The surface this antibody Fv covers on the aminoacrylate peracid reductase RutC is mostly helical, with loops at its edges. It mixes charged and polar side chains with a few nonpolar ones. Every structure and binding outcome described here is computed, not measured.

Target: MSTTPTADDNGITRYGVAGGTGQGGSHMPFARAVAADGWLHVSGQVPMENGEVVEGGIVTQSHKAIQQVLAILKEAGYGPEHVVRCGVWLDDARDFASFNKVFKEYFGENPPARACVQSSLVVDAKVEVDCIAYKRPHAAPANAG

Starting binder: VH: EVQLVQSGAEVKKPGASVKVSCKASGYTFTDFDIYWVRQAPGQGLEWIGEIDPANGLTNFNEKFKSRATLTVDTSTSTAYLELSSLRSEDTAVYYCARLPQLKYWGQGTLVTVSS VL: DIQMTQSPSSLSASVGDRVTITCKASQNISNVLAWFQQKPGKAPKGLIYSTDLLNSGVPSRFSGSGSGTDFTLTISSLQPEDFATYYCQQRGEDSSTFGQGTKVEIK

This is the structural model for those sequences.
């Protein structure tokens, strides 16, 4: 229970700055995630730990990147079932099948819309993943029981 | 409701083979891998292998690779495990389960190997 | 092969107790670590996947944590239906291994 941000005057909540998992906030010109009206936009996650890309191939790095996205979702009160879209960037298009097997582990029951493209990344990583999640605002008062 | 229903108990002699079936319902069979595990009496769980029903590709525990065969019949939504050259230590309950989170399991199939 | 070692192998506890079970991998794993509950005569039931994600329908008293080689399942307030054997499992690209199990008994 540390940094639970509140919405600004425009109804926008920004997650970042203080510690936590994933890229964004602090000294960077982008937040870890931004929320408005039940929507949560999560910044692209590259598989990093302690400022360095994790060792391993696409399977290890895909797990790490997705786990970073899910940690940011959890911080904001979201789960994988709320994810409606993912963006995926693969450094090597030949990793597509291996990435998909990992991706299905987290999203196979509730698959989001997805774009997956080959592209070099700004760090020496094999994959980057972002997402958009949705949760209906103000659902709580319907349950009186 | 997702269900995995397995074939009934089997008694086999050493050297024989057994084929256990696992019929899936309540979801699109080809969307998720089928995972096979066994549990000897009084023992823990042991992974045998897994199969992707969409393309038939398999991954095996090396211990079983030479004796185990995993297949699917997509027309009946059924997965099969066949284990050959049976020995007494193959006596176990054999389970199928659905990946990725192994939330759904079959009821188990007891295979007894005795002379 | 990666070995998964659980501690303790058994424990006795009362309803309402906080129970902690540990699982140690023989080498670093990528946090693809699951926890299962099994009652006598029944198939295992998946509780947690990816170290700390609860399967749907699993009560919030169950939680997972850990990284690298050391992982923990915690039951914050033990209930009568929680007396069972618990297994951890790692899944890698070419391997999948279970711990030997931890039996949680009524005391």
């Amino acid at each position: 229970m540390s940094t639970t941000p509140t919405a600004d005057d425009n109804g926008i909540t920004r997650y970042g700055v203080a510690g936590g998992t994933g890229q964004g906030g602090s000294h960077m010109p982008f937040a870890r995630a931004v929320a408005a009206d039940g929507w949560l936009h999560v910044s692209g996650q590259v598989p990093m730990e302690n400022g360095e890309v994790v060792e391993g191939g696409i399977v290890t790095q895909s797990h790490k990147a997705i786990q970073q996205v899910l940690a940011i979702l959890k911080e904001a009160g979201y789960g994988p079932e709320h994810v409606v879209r993912c963006g995926v960037w693969l450094d090597d298009a030949r990793d597509f099948a291996s990435f998909n097997k990992v991706f299905k582990e987290y999203f196979g029951e509730n698959p989001p819309a997805r774009a997956c493209v080959q592209s070099s990344l700004v760090v020496d990583a094999k994959v980057e993943v972002d997402c958009i999640a949705y949760k209906r605002p103000h659902a709580a008062p319907a349950n009186a029981g | 409701e997702v269900q995995l229903v397995q074939s009934g108990a089997e008694v086999k002699k050493p050297g024989a083979s057994v084929k256990v079936s696992c019929k899936a319902s309540g979801y699109t069979f080809t969307d998720f891998d089928i995972y096979w595990v066994r549990q000897a009496p009084g023992q823990g769980l042991e992974w045998i292998g897994e199969i992707d029903p969409a393309n038939g590709l398999t991954n095996f525990n090396e211990k079983f690779k030479s004796r185990a065969t995993l297949t699917v019949d997509t027309s009946t939504s059924t997965a099969y495990l066949e284990l050959s050259s049976l020995r007494s230590e193959d006596t176990a309950v054999y389970y199928c389960a659905r990946l990725p989170q192994l939330k759904y399991w079959g009821q188990g199939t007891l295979v007894t190997v005795s002379s | 092969d990666i070995q998964m070692t659980q501690s303790p192998s058994s424990l006795s506890a009362s309803v309402g107790d906080r129970v902690t079970i540990t699982c140690k991998a023989s080498q670093n794993i990528s946090n693809v670590l699951a926890w299962f509950q099994q009652k006598p005569g029944k198939a295992p039931k998946g509780l947690i996947y990816s170290t700390d994600l609860l399967n749907s329908g699993v009560p919030s008293r169950f939680s997972g944590s850990g990284s690298g080689t050391d992982f923990t399942l915690t039951i914050s307030s033990l209930q009568p239906e929680d007396f069972a054997t618990y297994y951890c499992q790692q899944r890698g690209e070419d391997s999948s291994t279970f711990g030997q199990g931890t039996k949680v008994e009524i005391k």

Numbering runs sequentially along each chain rather than by an antibody scheme. Binder residues carry the label VH or VL, and unlabelled residues belong to the target. The starting design is the first lead, and each round edits the current lead and is compared with it.

Round one makes VL V32→N in CDR-L1, where valine packs against the target's H63. The predicted outcome is a large loss of affinity. The variant has no reliable bound pose, but a plausible reason is that a polar amide, costly to strip of water, replaces a compact nonpolar contact.

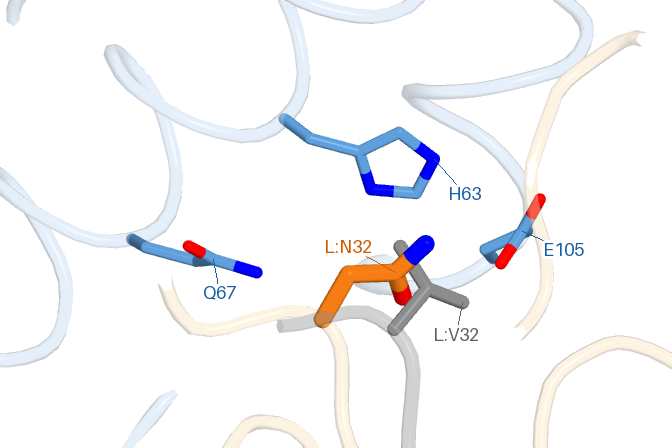
VL V32→N near the target's H63, Q67 and E105, with the old side chain gray, the new one orange and target residues blue. These views use one predicted model apiece and draw its polar contacts as dashes; the text follows the consensus of the predictions, so the two can differ.

Round two tries VL N31→D next door, where asparagine only grazes Q67. The variant's modelled hold on the target is neither firmer nor looser. Aspartate is just as peripheral, so its charge probably stays in solvent. The lead is unchanged.

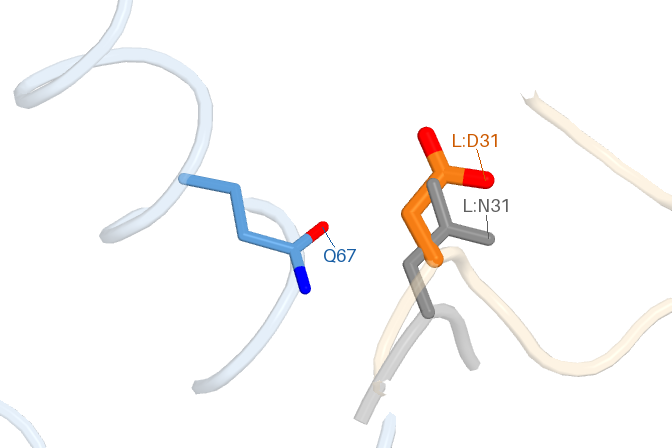
VL N31→D beside the target's Q67.

Round three, VL R91→I, replaces a CDR-L3 arginine that forms a salt bridge with E105. Carrying it, the binder is predicted to be much weaker than the current lead. No dependable pose emerges. Isoleucine has neither arginine's reach nor its charge, and likely leaves the target's carboxylate short of a partner.

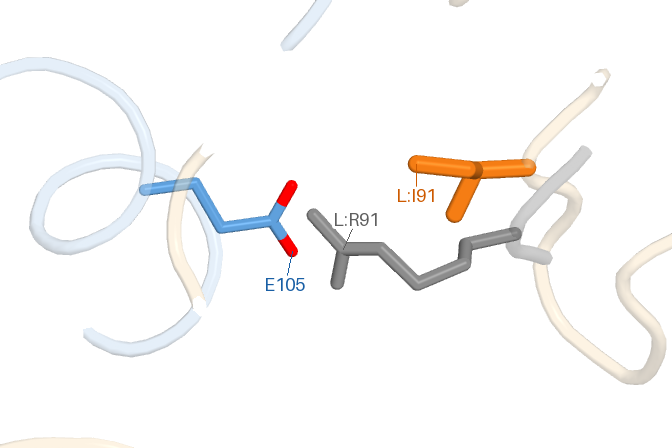
VL R91→I and the target's E105.

Round four makes VL D52→S in CDR-L2, at an aspartate that just brushes K74. One would expect this variant to bind more weakly than the current lead. Its placement on the target is uncertain. So faint a contact hardly explains the loss, though opposite charges can attract without touching closely.

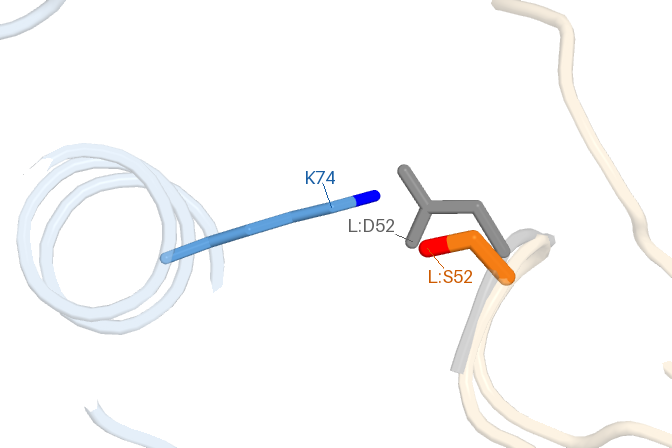
VL D52→S and the target's K74.

Round five tests VL S30→R, at a CDR-L1 serine whose backbone hydrogen-bonds to Q67. Introducing it leaves the predicted affinity about where it is. Arginine keeps that bond, which needs no particular side chain, and adds contact with T60 to no evident benefit. Serine stays.

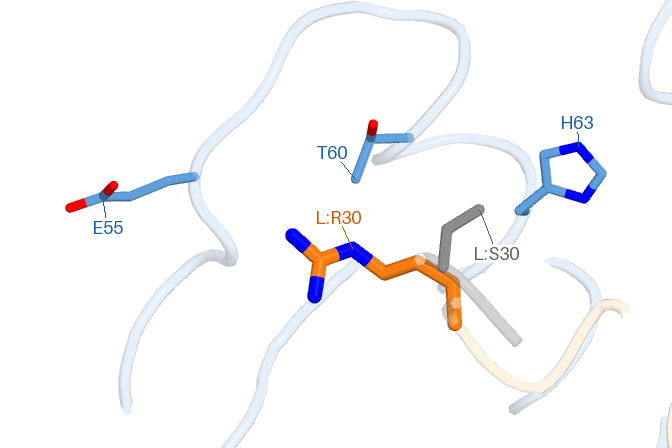
VL S30→R with the target's E55, T60 and H63.

Round six combines VH E50→S and VH Q101→T. The glutamate lies at the fringe of the target's K101, while the CDR-H3 glutamine hydrogen-bonds to the backbone of E105. The prediction for the pair is a loss of affinity, and the model settles on no trustworthy pose. Threonine may be too short to reach that backbone, or the lost negative charge may matter. The two effects cannot be separated, and neither edit is kept.

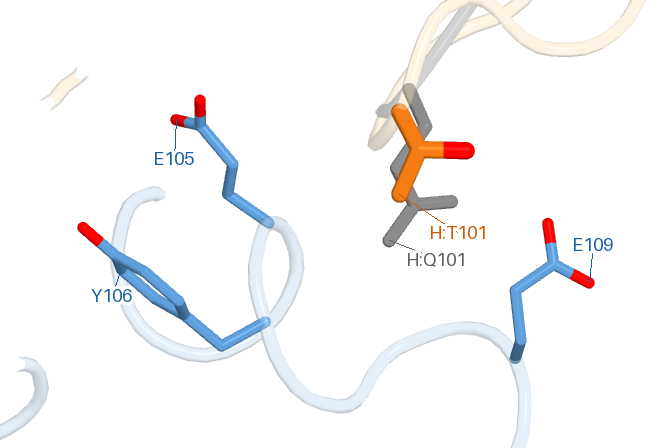
VH Q101→T with the target's E105, Y106 and E109.

Round seven pairs VH F32→Y with VH Q101→R. The CDR-H1 phenylalanine rests on G108, and the glutamine has its bond to the E105 backbone. Against the current lead, the modelled grip is firmer, and both edits are carried forward. Tyrosine now lies against K104. Arginine preserves the backbone bond, packs against E105 and forms a salt bridge with E109.

The surroundings adjust too: VH K103 pairs with E109 as VH R98 lets go, VH D52 pairs with the target's K101, and VL Y49 meets E105. A long, positive side chain plausibly suits this acidic patch, but neither edit can claim the gain alone.

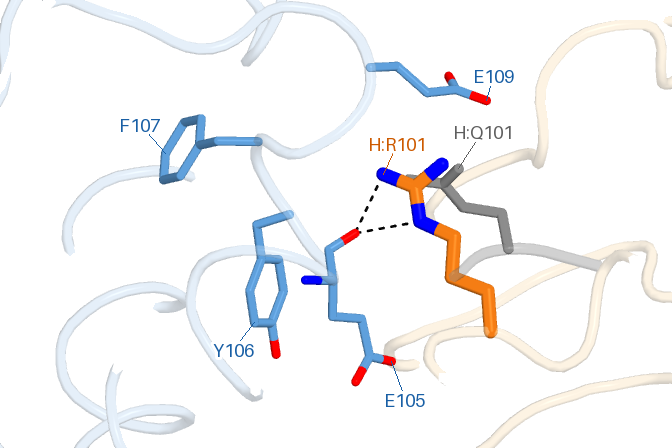
VH Q101→R with the target's E105, Y106, F107 and E109.

Round eight makes VL S30→N, at a serine that has no lasting target contact in the current lead. With this edit the binder is predicted to be stronger, and it becomes the lead. Asparagine rests against T60, and the backbone bond to Q67 returns. Arginine made the same contacts without a gain, but in a design that already had that bond, so restoring it may be what counts.

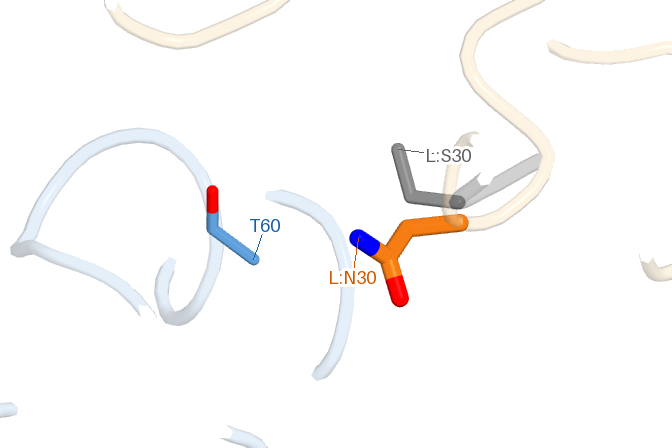
VL S30→N beside the target's T60.

Round nine tries VL N55→Q, at a CDR-L2 position without a persistent target contact. The variant is expected to bind about as tightly as the current lead. Glutamine also finds no partner, which probably explains the indifference, although VH R101 picks up packing against E109. The edit is not retained.

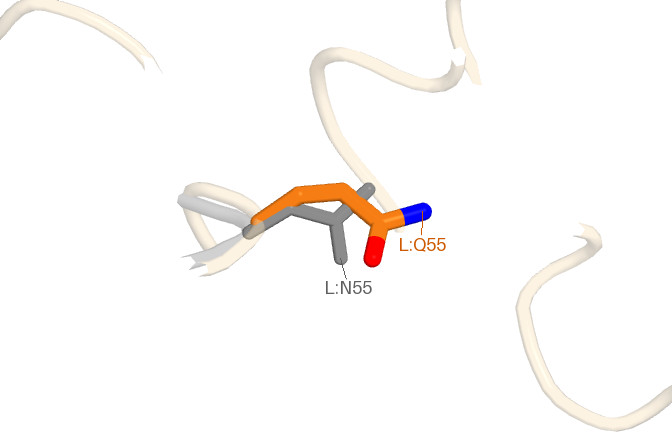
VL N55→Q, with no target residue near enough to be drawn.

Round ten joins VH Y32→A, at the tyrosine lying against K104, with VL S56→H, at a serine hydrogen-bonded to E109. Together they leave the computed affinity roughly unchanged. Alanine loses steady contact and histidine only skims E109, while VH R101 gains a backbone hydrogen bond to E105. Either the lost contacts are worth little or the changes offset one another. The lead stands.

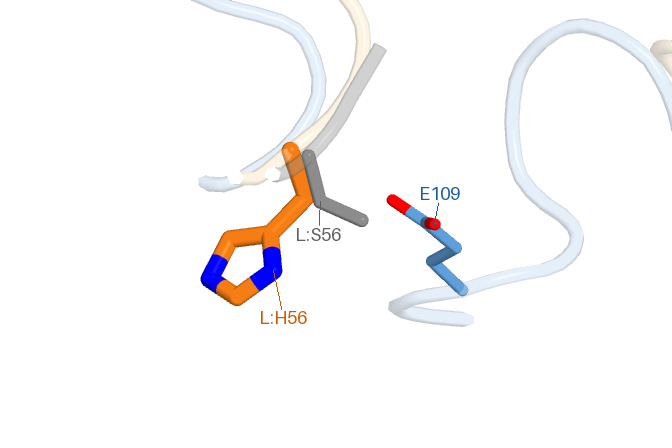
VL S56→H and the target's E109.

Round eleven makes VL E93→K in CDR-L3. The glutamate packs against G57 and V59 and hydrogen-bonds to the backbones of G57, V59 and T60, as well as to the T60 side chain. The predicted result is a loss of affinity. Lysine scarcely reaches T60, and the pose shifts: VH Y32 moves toward G108 and E109, VH D31 releases K104, and VH D52 parts from the target's K101. The glutamate probably anchors this edge by accepting hydrogen bonds, which lysine's side chain cannot do.

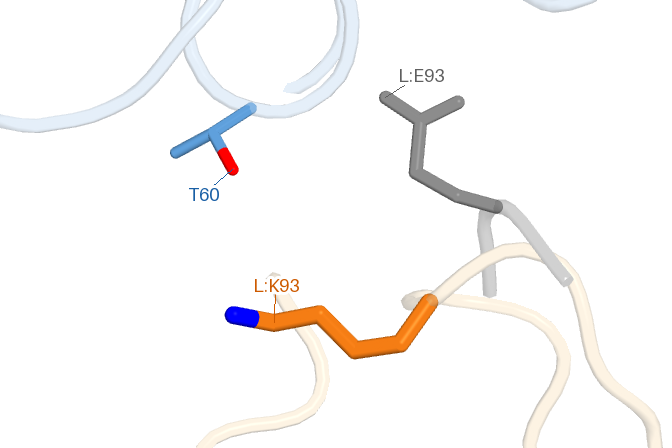
VL E93→K near the target's T60, with the old binder laid onto the new pose.

Round twelve, VL Y49→I, changes a framework tyrosine that packs against E105 and Y106. The variant's predicted hold is firmer than the current lead's, and it takes over. Isoleucine keeps only the E105 contact, VL L53 gains contact with P80, and VH R101 loses its salt bridge with E109. The smaller side chain may let CDR-L2 settle better, though the contacts alone do not establish why.

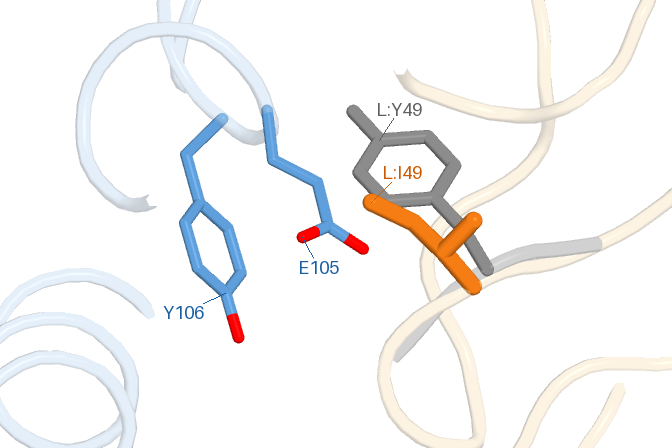
VL Y49→I with the target's E105 and Y106.

Round thirteen tests VL L53→S, at the leucine now nestled against P80 and Y106. Carrying serine, the binder is predicted to be weaker than the current lead. The position loses stable contact with the target, presumably because a short polar side chain cannot cover the two rings. Leucine stays.

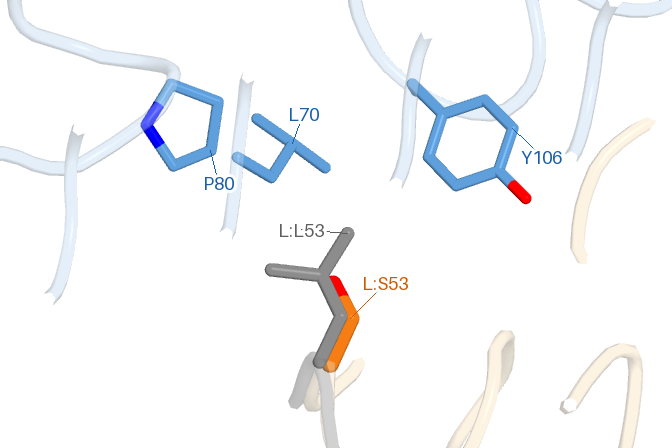
VL L53→S with the target's L70, P80 and Y106.

Round fourteen makes VL E93→F, where glutamate still packs against G57 and V59 and hydrogen-bonds to G57 and T60. One would expect this variant to bind less tightly than the current lead. The ring makes only glancing contact with T60, and the binder shifts. VH D33 trades the target's K101 for K104, while VH D31 and VH Y32 lose K104. As with lysine, the likely cause is the missing hydrogen-bond acceptor, for which bulk is no substitute.

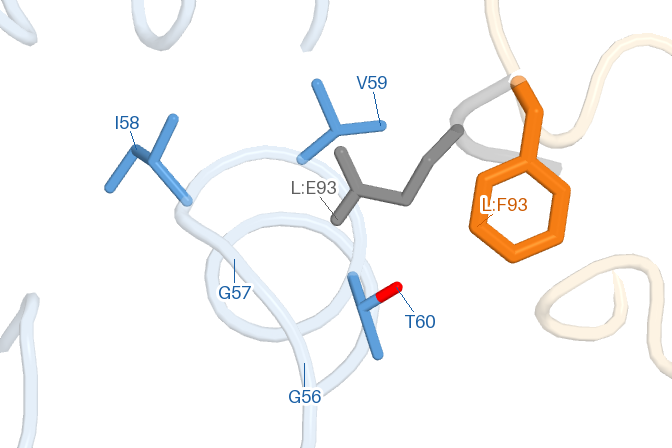
VL E93→F with the target's G56, G57, I58, V59 and T60.

Round fifteen combines VL S50→L and VL S56→A. The first serine hydrogen-bonds to Q67 and Y106 and packs against the latter, and the second hydrogen-bonds to E109. Introducing the pair sharply lowers the predicted affinity. Leucine presses against E105 and Y106, alanine has no lasting contact, and the pose shifts, again disturbing CDR-H1. Since VL S56 was replaced in round ten without net harm, suspicion falls on leucine's bulk and lack of a hydroxyl, but no variant isolates it. Neither edit is kept.

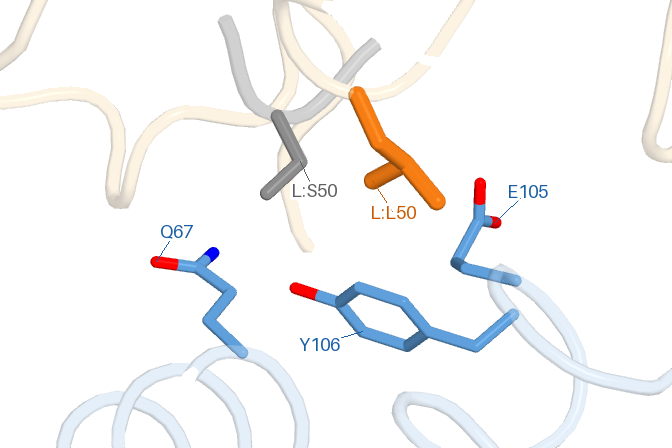
VL S50→L with the target's Q67, E105 and Y106.

The best design overall is the lead from round twelve, carrying VH F32→Y, VH Q101→R, VL S30→N and VL Y49→I. Its interface is modelled with confidence, and it is predicted to bind far better than the starting design.

Final binder: VH: EVQLVQSGAEVKKPGASVKVSCKASGYTFTDYDIYWVRQAPGQGLEWIGEIDPANGLTNFNEKFKSRATLTVDTSTSTAYLELSSLRSEDTAVYYCARLPRLKYWGQGTLVTVSS VL: DIQMTQSPSSLSASVGDRVTITCKASQNINNVLAWFQQKPGKAPKGLIISTDLLNSGVPSRFSGSGSGTDFTLTISSLQPEDFATYYCQQRGEDSSTFGQGTKVEIK

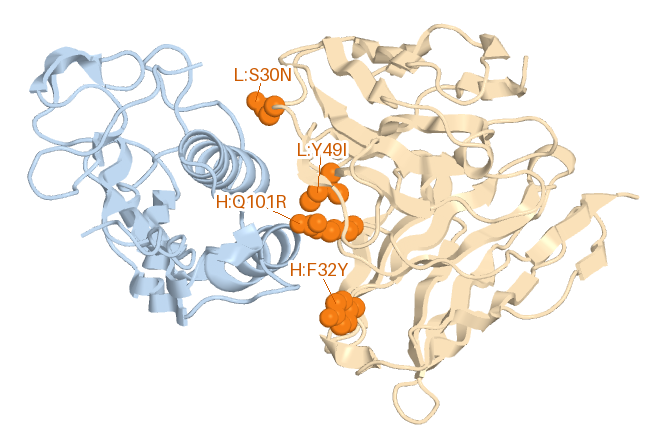
The whole final complex, with the target pale blue, the binder pale orange and the side chains that differ from the start as orange spheres.

The predictions favor a binder that answers this surface's charges. Toward the target's E105 and E109 they favor positive side chains at VL R91 and, less certainly, VH R101 and VH K103. Acidic VH D33 and VH D52 meet the target's K101, and VL D52 forms a salt bridge with K74 in the final model. At the other edge, VL E93 supplies hydrogen-bond acceptors for G57 and T60.

Nonpolar contacts appear to need moderate size: VL V32 against H63, VL L53 against P80 and Y106, and VL I49, in preference to tyrosine, against E105. Small polar residues suit the region around Q67, as with VL N30 and probably VL S50. VL positions 31 and 55 tolerate the conservative edits tried. The predictions argue against polar replacements for VL V32 or VL L53, against removing the charge of VL R91 or VL D52, and against trading hydrogen bonds for bulk at VL E93 and probably VL S50.